A phenylalanine on a loop stands out among the many small and polar side chains that line this site on the tail tube protein, from Pseudomonas. The rest of the site is a patchwork of strands and loops, and the design facing it is a minibinder of 69 residues.

Target sequence: MTGEQEILMNDSTPNFTPEDFKAARSSVKAGLNRAEIHYTLGDKPFDFITDGVSGGSSQTLIFEGTGVATAWRYPGGLKEGSNSFLFKQLLNAVFYASSFDTYTQVLEGRLDVGVKITQDADEETAEITGTITDAEFGKVTDEGDVPSTVTVNGTFTYFVSAPL

Starting binder: FNSGDVEAEWDEDTNTLTIEIDGEPVEIESFESKEENGIQQFVLTIDGEEYFLAIWPDGKLVFFKLLPQ

The predicted pose of the binder on its target:
């Protein structure tokens, strides 16, 4: 997740793996990791800008230092160039608003991710830039004491490197 | 010491959460849990730091550190 702090499940099926976070940690100095997120919790708007964005070719995590976070995995991973997803196609997507105020049902939205790969003598670096358009997260139970949906828009950039 | 593979297991019958990082058990100081849409969720404290853990029915998980406010 953020650099070296995200720890992922292992096993026979891919998830947020140590290799993905290791690659993310090695990338930060090639550019600025950054996300600009606008979300609406019910009808109330919120914004944050953070350098707390990380991931690899299989997943992305964005978090804000005061507690808001969102994460997902890419089905089939990312390829160089353009990647387009309906947000419903993403795996294990979550929006974490606060302690136990989480939204795990994806209702709407798009995610466009571009991957630009560059090389120098000893490293290959991927610059991963995303645009979140009208992603809508919901809850299974509608209790009325918590807004039933979160709508997310924004952009993010992070870098991953691997030795050649 | 790099971050490694994370394994987590939730035993609903005993309300017991276990987490291993690189095969080493982690001492959980406290946690709170909630299940929603089949996804078991935890906010937990390890060594004074807060973490979010979510486990999906397919066995996949998301585990990340929460930054202090």
């Amino acid at each position: 997740m953020t650099g070296e702090q995200e720890i992922l499940m292992n096993d026979s099926t891919p998830n947020f793996t140590p290799e993905d976070f290791k690659a993310a940690r090695s990338s930060v100095k090639a550019g600025l990791n950054r996300a600009e997120i606008h979300y609406t919790l019910g009808d109330k708007p919120f914004d944050f800008i953070t350098d707390g964005v990380s991931g690899g070719s299989s997943q992305t995590l964005i978090f804000e230092g005061t507690g808001v976070a969102t994460a997902w995995r890419y089905p089939g991973g990312l390829k160089e160039g353009s990647n387009s997803f309906l947000f419903k196609q993403l795996l294990n997507a979550v929006f974490y608003a606060s302690s136990f105020d989480t939204y795990t049902q994806v209702l709407e939205g798009r995610l466009d991710v571009g991957v630009k790969i560059t090389q120098d003598a000893d490293e290959e670096t991927a610059e991963i830039t995303g645009t979140i358009t009208d992603a809508e997260f919901g809850k299974v139970t509608d209790e009325g004491d918590v807004p039933s949906t979160v709508t997310v828009n924004g952009t993010f950039t992070y870098f991953v490197s691997a030795p050649l | 010491f790099n971050s490694g593979d994370v394994e987590a297991e939730w035993d609903e019958d005993t309300n017991t959460l276990t987490i291993e990082i690189d095969g080493e058990p982690v001492e959980i100081e406290s946690f709170e849990s909630k299940e929603e849409n089949g996804i078991q969720q935890f906010v937990l404290t390890i060594d004074g730091e807060e973490y979010f853990l979510a486990i999906w029915p397919d066995g996949k998980l998301v585990f990340f550190k929460l930054l202090p406010q």

All structures and binding outcomes here are computational estimates, and none has been measured. Each mutant is made from the running best, initially the starting binder, and compared with it.

The first mutant is V43Y, and its predicted interface is likely worse than that of the running best. V43, on the binder's fourth strand, rests against that loop phenylalanine, target F100. The mutant cannot be placed reliably on the target, so any reason is an inference, but a long, rigid phenol may not fit where valine does.

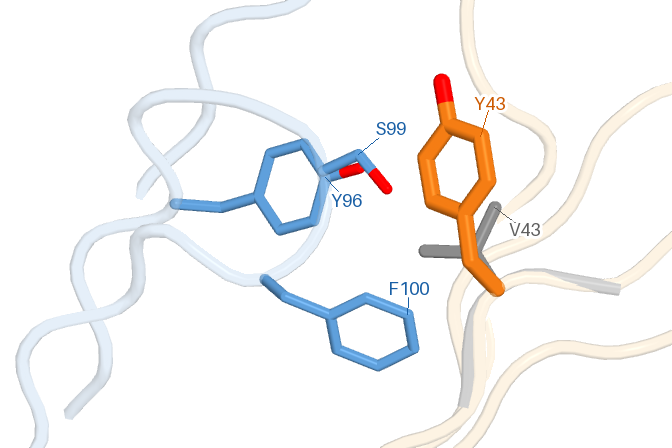
V43Y laid onto the earlier pose near target Y96, S99 and F100, with the old side chain gray, the new one orange and target residues blue. Here and below, any dashes link polar atoms that lie close in one sampled model; the description keeps to bonds found in a majority of the models.

For K60R with F64E, the computed call is that binding is down. Both lie on the binder's sixth strand, K60 against target N92 and the like-charged R73, and F64 against target L61 and A69. No dependable pose emerges. Arginine retains the potential repulsion and glutamate brings charge to a nonpolar contact, so either could be responsible.

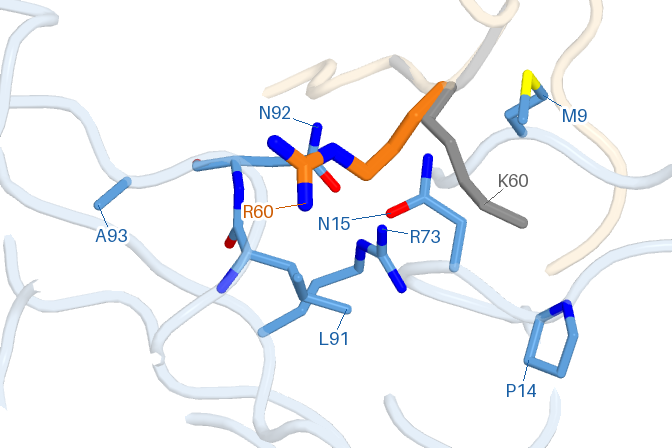
K60R laid onto the earlier pose, near target R73, L91, N92 and A93.

The next mutation is L66I, and the modelled hold on the target is tighter. This binder loop residue leans on target Y96 both before and after, while the pose shifts and binder L67 leaves target F63 and G65. Branching closer to the backbone may steady the loop, though the contacts do not explain the gain. L66I is carried forward.

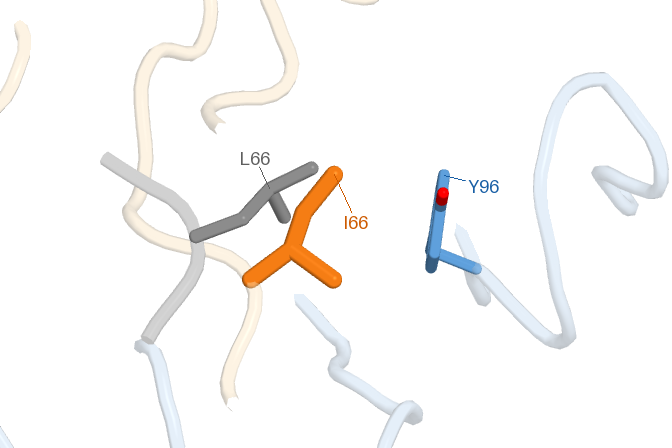
L66I beside target Y96.

The W56H mutant is predicted to be impaired in binding. W56, on the binder's fifth strand, lays its indole against target N92 and V94. Histidine yields no trustworthy pose, and its smaller, more polar ring is plausibly a poor cover for that surface.

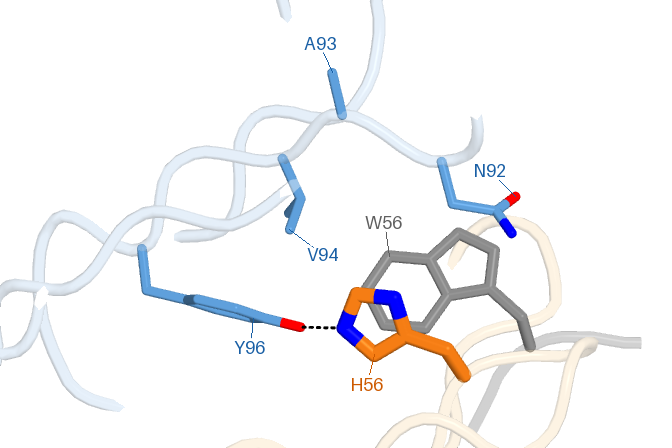
W56H with target N92, A93, V94 and Y96.

As a variant of the running best, Q41R with K65R is expected to bind far more weakly. Q41, on the binder's fourth strand, touches target F100 and hydrogen-bonds to target T102, whereas K65 on the sixth only grazes target E64. The mutant's position is uncertain. A long, charged arginine could disrupt the fit at 41, but the two mutations cannot be separated.

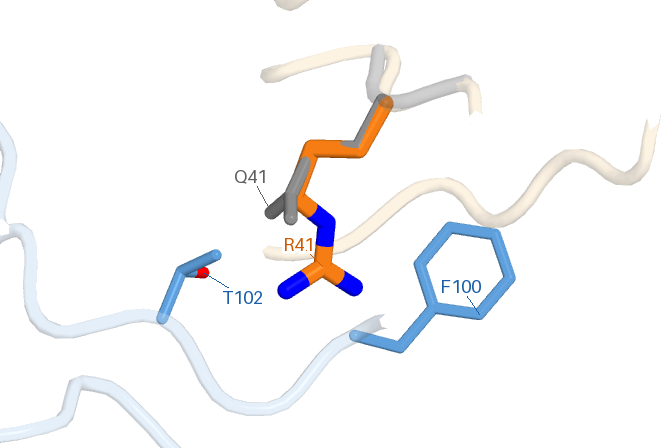
Q41R laid onto the earlier pose, by target F100 and T102.

With S33N, the predicted interface is likely about as good as that of the running best. Serine and asparagine alike only brush target F100 from the binder's third strand. The pose shifts, but one small polar group seems to serve as well as another here, and serine stays.

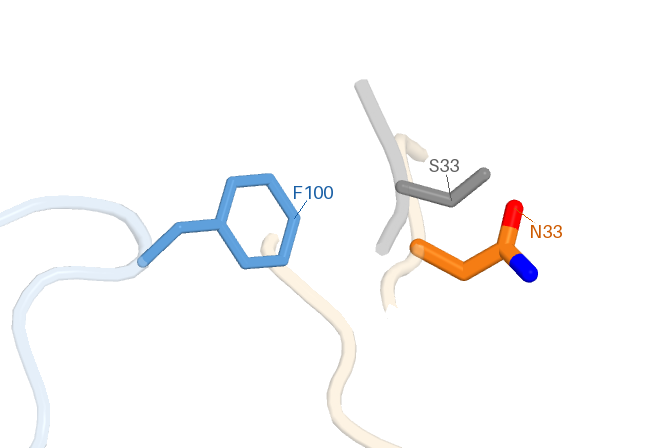
S33N near target F100.

For F1M, the prediction is that binding is down. The binder's terminal phenylalanine sits against target A24 and V160, where flexible methionine finds no lasting contact. In the shifted pose, binder V62 gains target N92 and binder F64 gains target T60 and A71, but binder W56 loses target V94. The ring may help to settle this end of the chain.

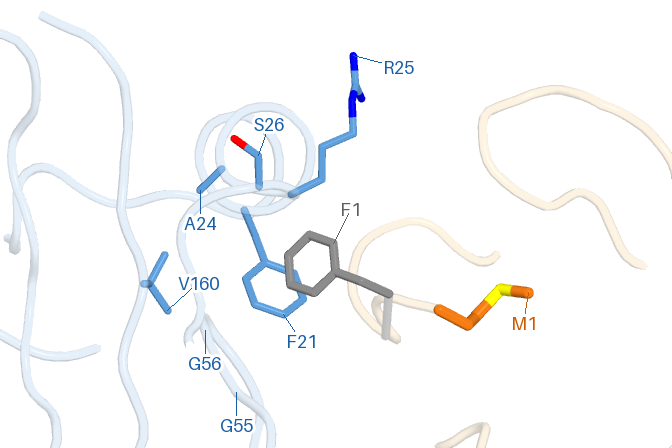
F1M with target F21, A24, R25 and V160.

G4D comes next, and the computed grip on the target tightens. Glycine in this early binder loop has no stable partner, whereas aspartate hydrogen-bonds to target S57. As the pose shifts, binder K65 gains a backbone hydrogen bond to target E64, and binder L67 meets target G65. A short carboxylate probably suits the hydroxyl of S57 and the positive charge of nearby target R73. G4D is kept.

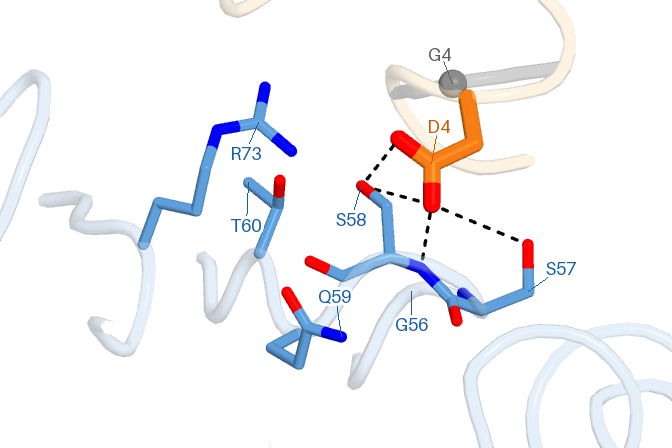
G4D with target S57, S58, T60 and R73.

In predicted binding, the W56Y mutant is severely impaired. The tryptophan's packing against target N92 and V94 gives way to a complex that cannot be modelled with confidence. Tyrosine is aromatic but narrower than indole, which suggests that the breadth of the ring matters.

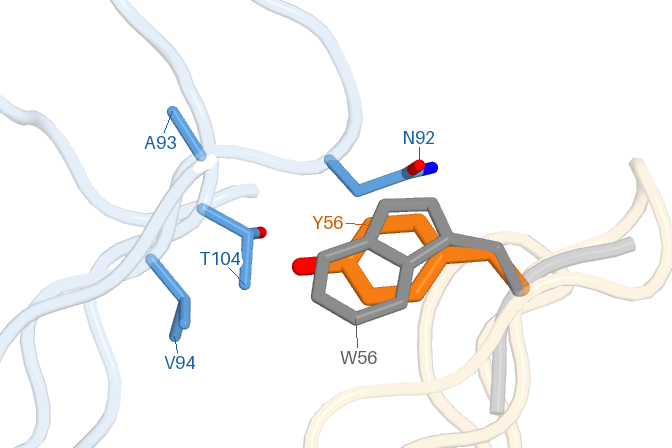
W56Y with target N92, A93, V94 and T104.

The mutant combining L61V and L67I is modelled as a stronger binder than the running best. On the binder's sixth strand, L61 only skims target R73, while V61 forms a backbone hydrogen bond with it. In the binder's final loop, residue 67 moves its packing from target E64 and G65 to T66 and keeps its main-chain bond with target G67. The bond from binder K65 to target E64 goes. Both new residues are beta-branched and may favor an extended backbone, but neither can be credited alone. Both are carried forward.

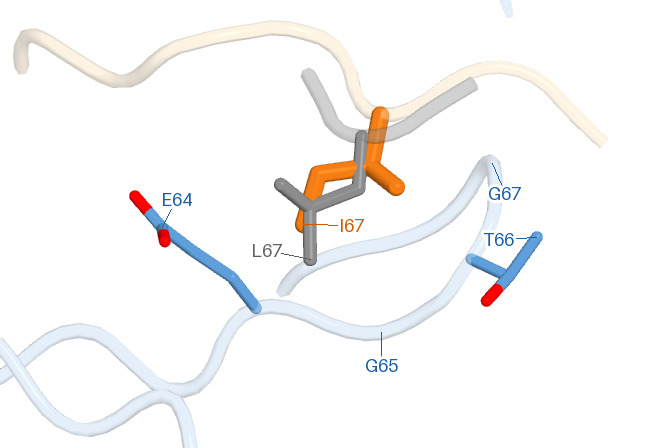
L67I along target E64, G65, T66 and G67.

V43L gives a predicted interface likely better than that of the running best. Binder V43 touches target S99 and F100, and leucine touches only F100. Around it, binder F52 reaches F100 too, and binder K34 gains hydrogen bonds to the F100 backbone and target T102, although binder K60 leaves target R73. A modestly longer aliphatic side chain seems to seat this loop better, without the rigid bulk of tyrosine. V43L is retained.

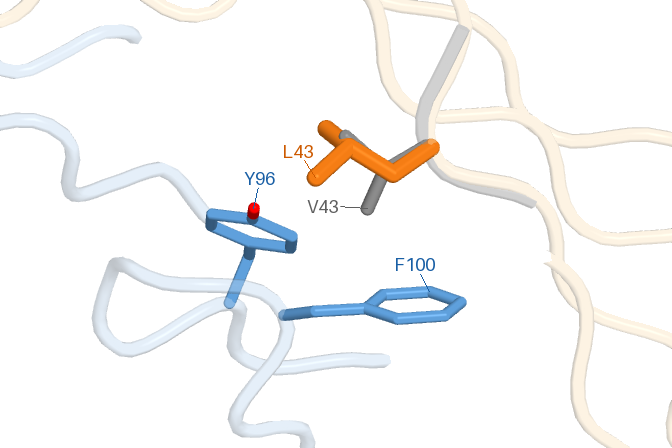
V43L with target Y96 and F100, the old binder laid onto the new pose.

For Q41L with K60S, computed binding is roughly flat. Binder L41 gives up the hydrogen bond to target T102 but packs against target F100, T102 and T104, and binder S60 turns a glancing contact with target N92 into a hydrogen bond. The pose shifts, and binder E36 now bonds to T102. Against this, target R73 loses a salt bridge with binder D4 and its bond with V61, and binder W56 leaves target V94. Gains and losses appear to cancel, and neither mutation is kept.

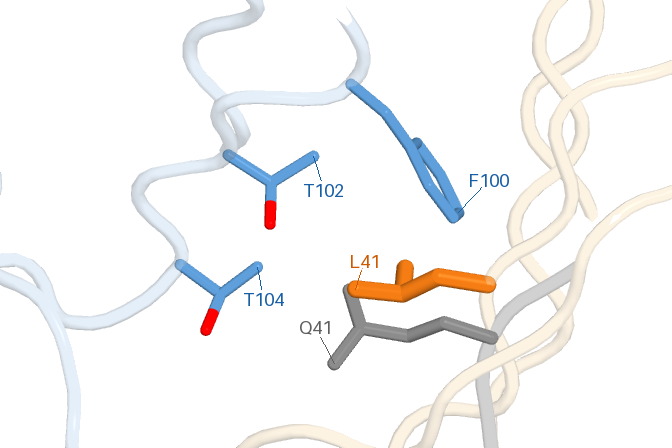
Q41L with target F100, T102 and T104.

The mutations Q41T and K65F follow, and the modelled hold is far looser. Binder T41 touches target Y96 in place of F100 and T102. Binder F65 lies against target I62, G67 and A69, where lysine only brushed I62. These contacts belong to a different pose, so the added packing may come at the cost of the original fit. Either mutation could drive the move.

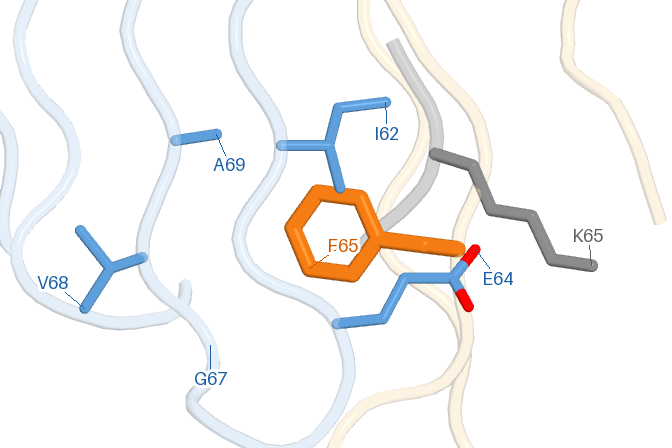
K65F with target I62, E64, G67 and A69.

Taken alone, K60S leaves predicted binding essentially unchanged. Serine again hydrogen-bonds to target N92, replacing the lysine's faint contacts with N92 and R73. The binder's tail gains packing on target G65 and T66, while binder N37, W56 and F64 lose target V140, V94 and T60, respectively. The new bond brings no evident net benefit, and lysine stays. This result also suggests that leucine at 41 was roughly neutral.

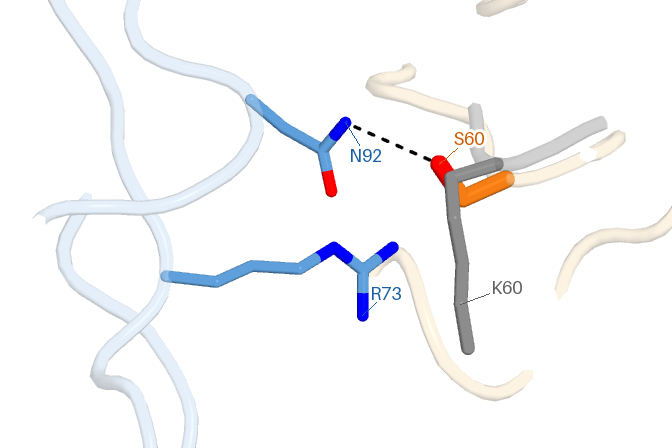
K60S with target R73 and N92.

W56Y, now made in the current running best, is expected to be a weaker binder. Tyrosine touches target N92 and hydrogen-bonds to the backbone of N92 and A93, but lacks the tryptophan's contact with target V94. Binder F52 also loses V94, and binder K34 loses its bonds to target F100 and T102, while binder Q41 and L43 gain some packing. The new polar bonds apparently cannot replace the indole's nonpolar cover.

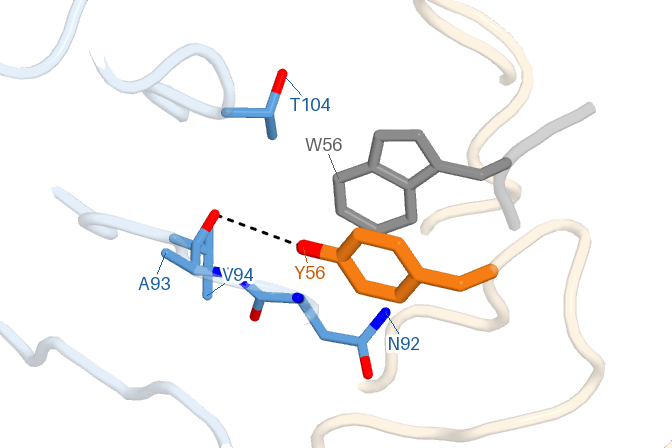
W56Y among target N92, A93, V94 and T104.

W56H in this same background has a predicted interface likely far worse than that of the running best. Histidine scarcely reaches target N92 and misses V94. The pose shifts, and binder K34 and F52 suffer the same losses as with tyrosine. This suggests that the large ring also helps hold other parts of the interface in register.

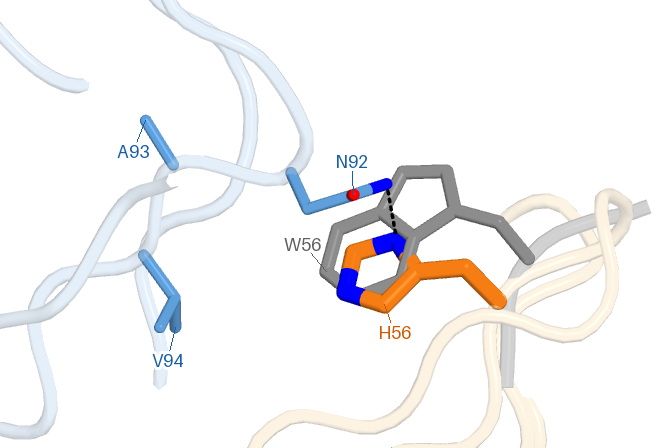
W56H with target N92, A93 and V94.

For D5N with E32K, the prediction is that binding is about flat. Binder loop residue 5 goes from no persistent contact to grazing target K22, and binder V62 gains target N92. On the binder's third strand, residue 32 rests against target F100 with either charge, perhaps because the contact uses the nonpolar stem that glutamate and lysine share. Neither mutation is adopted.

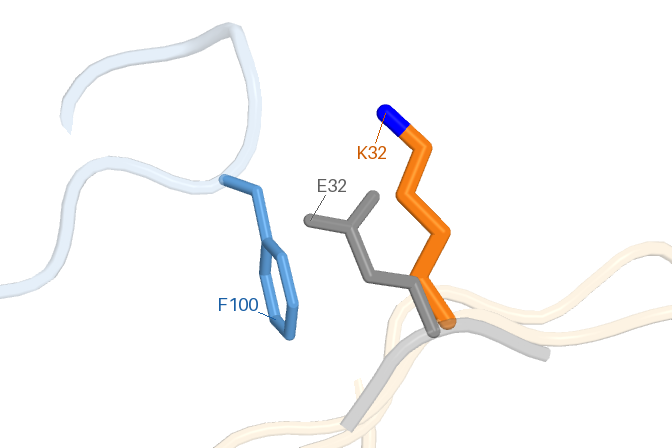
E32K beside target F100.

With K34M and I66M together, the computed hold is much looser. K34, on the binder's third strand, packs against target F100 and hydrogen-bonds to its backbone and to T102, while binder I66 touches target G67 and Y96. The mutant has no reliable pose. Methionine lacks both the lysine's amino group and the isoleucine's branched shape, and either loss could matter.

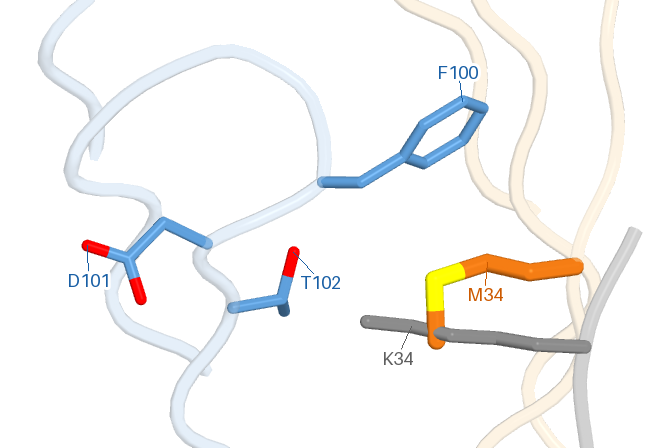
K34M with target F100, D101 and T102.

The D5Q mutant is about unchanged in predicted binding. Neither side chain keeps a partner on the target, so charge and length seem to matter little at this binder loop position. Aspartate stays.

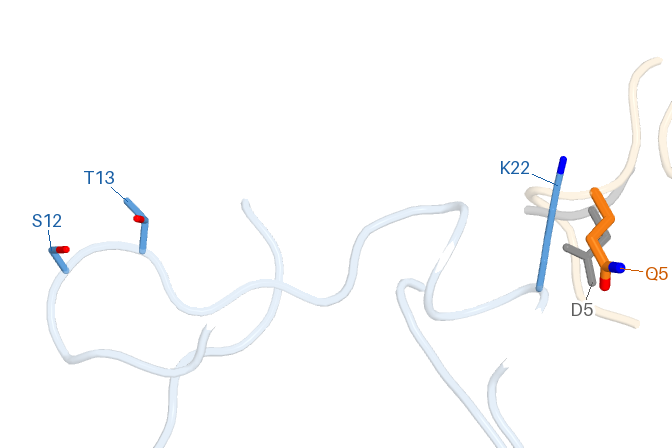
D5Q near target S12, T13 and K22.

The best design overall carries G4D, V43L, L61V, L66I and L67I. Its interface is modelled with confidence, and it is predicted to bind far better than the starting binder.

Final binder: FNSDDVEAEWDEDTNTLTIEIDGEPVEIESFESKEENGIQQFLLTIDGEEYFLAIWPDGKVVFFKIIPQ

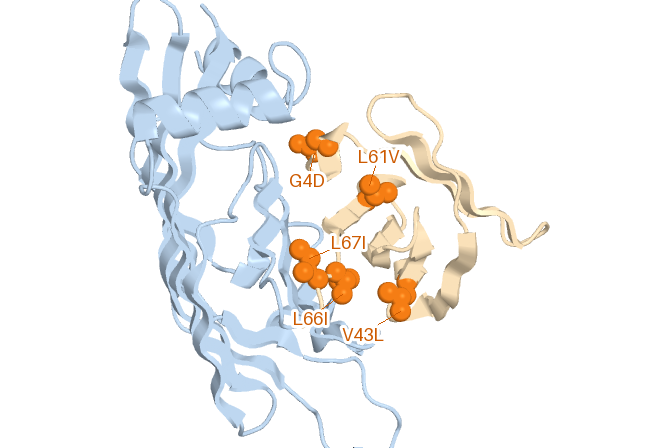
The final complex, with the target pale blue, the binder pale orange and the side chains that differ from the start as orange spheres.

The predictions favor a binder that surrounds target F100 and covers the neighboring V94 and Y96. On the binder, that means leucine at 43, aromatic rings at 52 and 64, isoleucine at 66 and, most clearly, tryptophan at 56 against target N92 and V94. Binder K34 and Q41 combine packing on F100 with hydrogen bonds to target T102, although leucine seems acceptable at 41. Aspartate at binder position 4 suits target S57 and R73. The beta-branched V61 and I67, favored as a pair, accompany backbone bonds to target R73 and the G65 to G67 loop. Binder positions 5, 32, 33 and 60 tolerate some variation.

The predictions disfavor smaller rings at binder position 56, tyrosine at 43 and methionine in place of F1. They also count against charge at 64, arginine at 60, arginine or threonine at 41, arginine or phenylalanine at 65, and methionine at 34 or 66, though each of these is seen only alongside another mutation.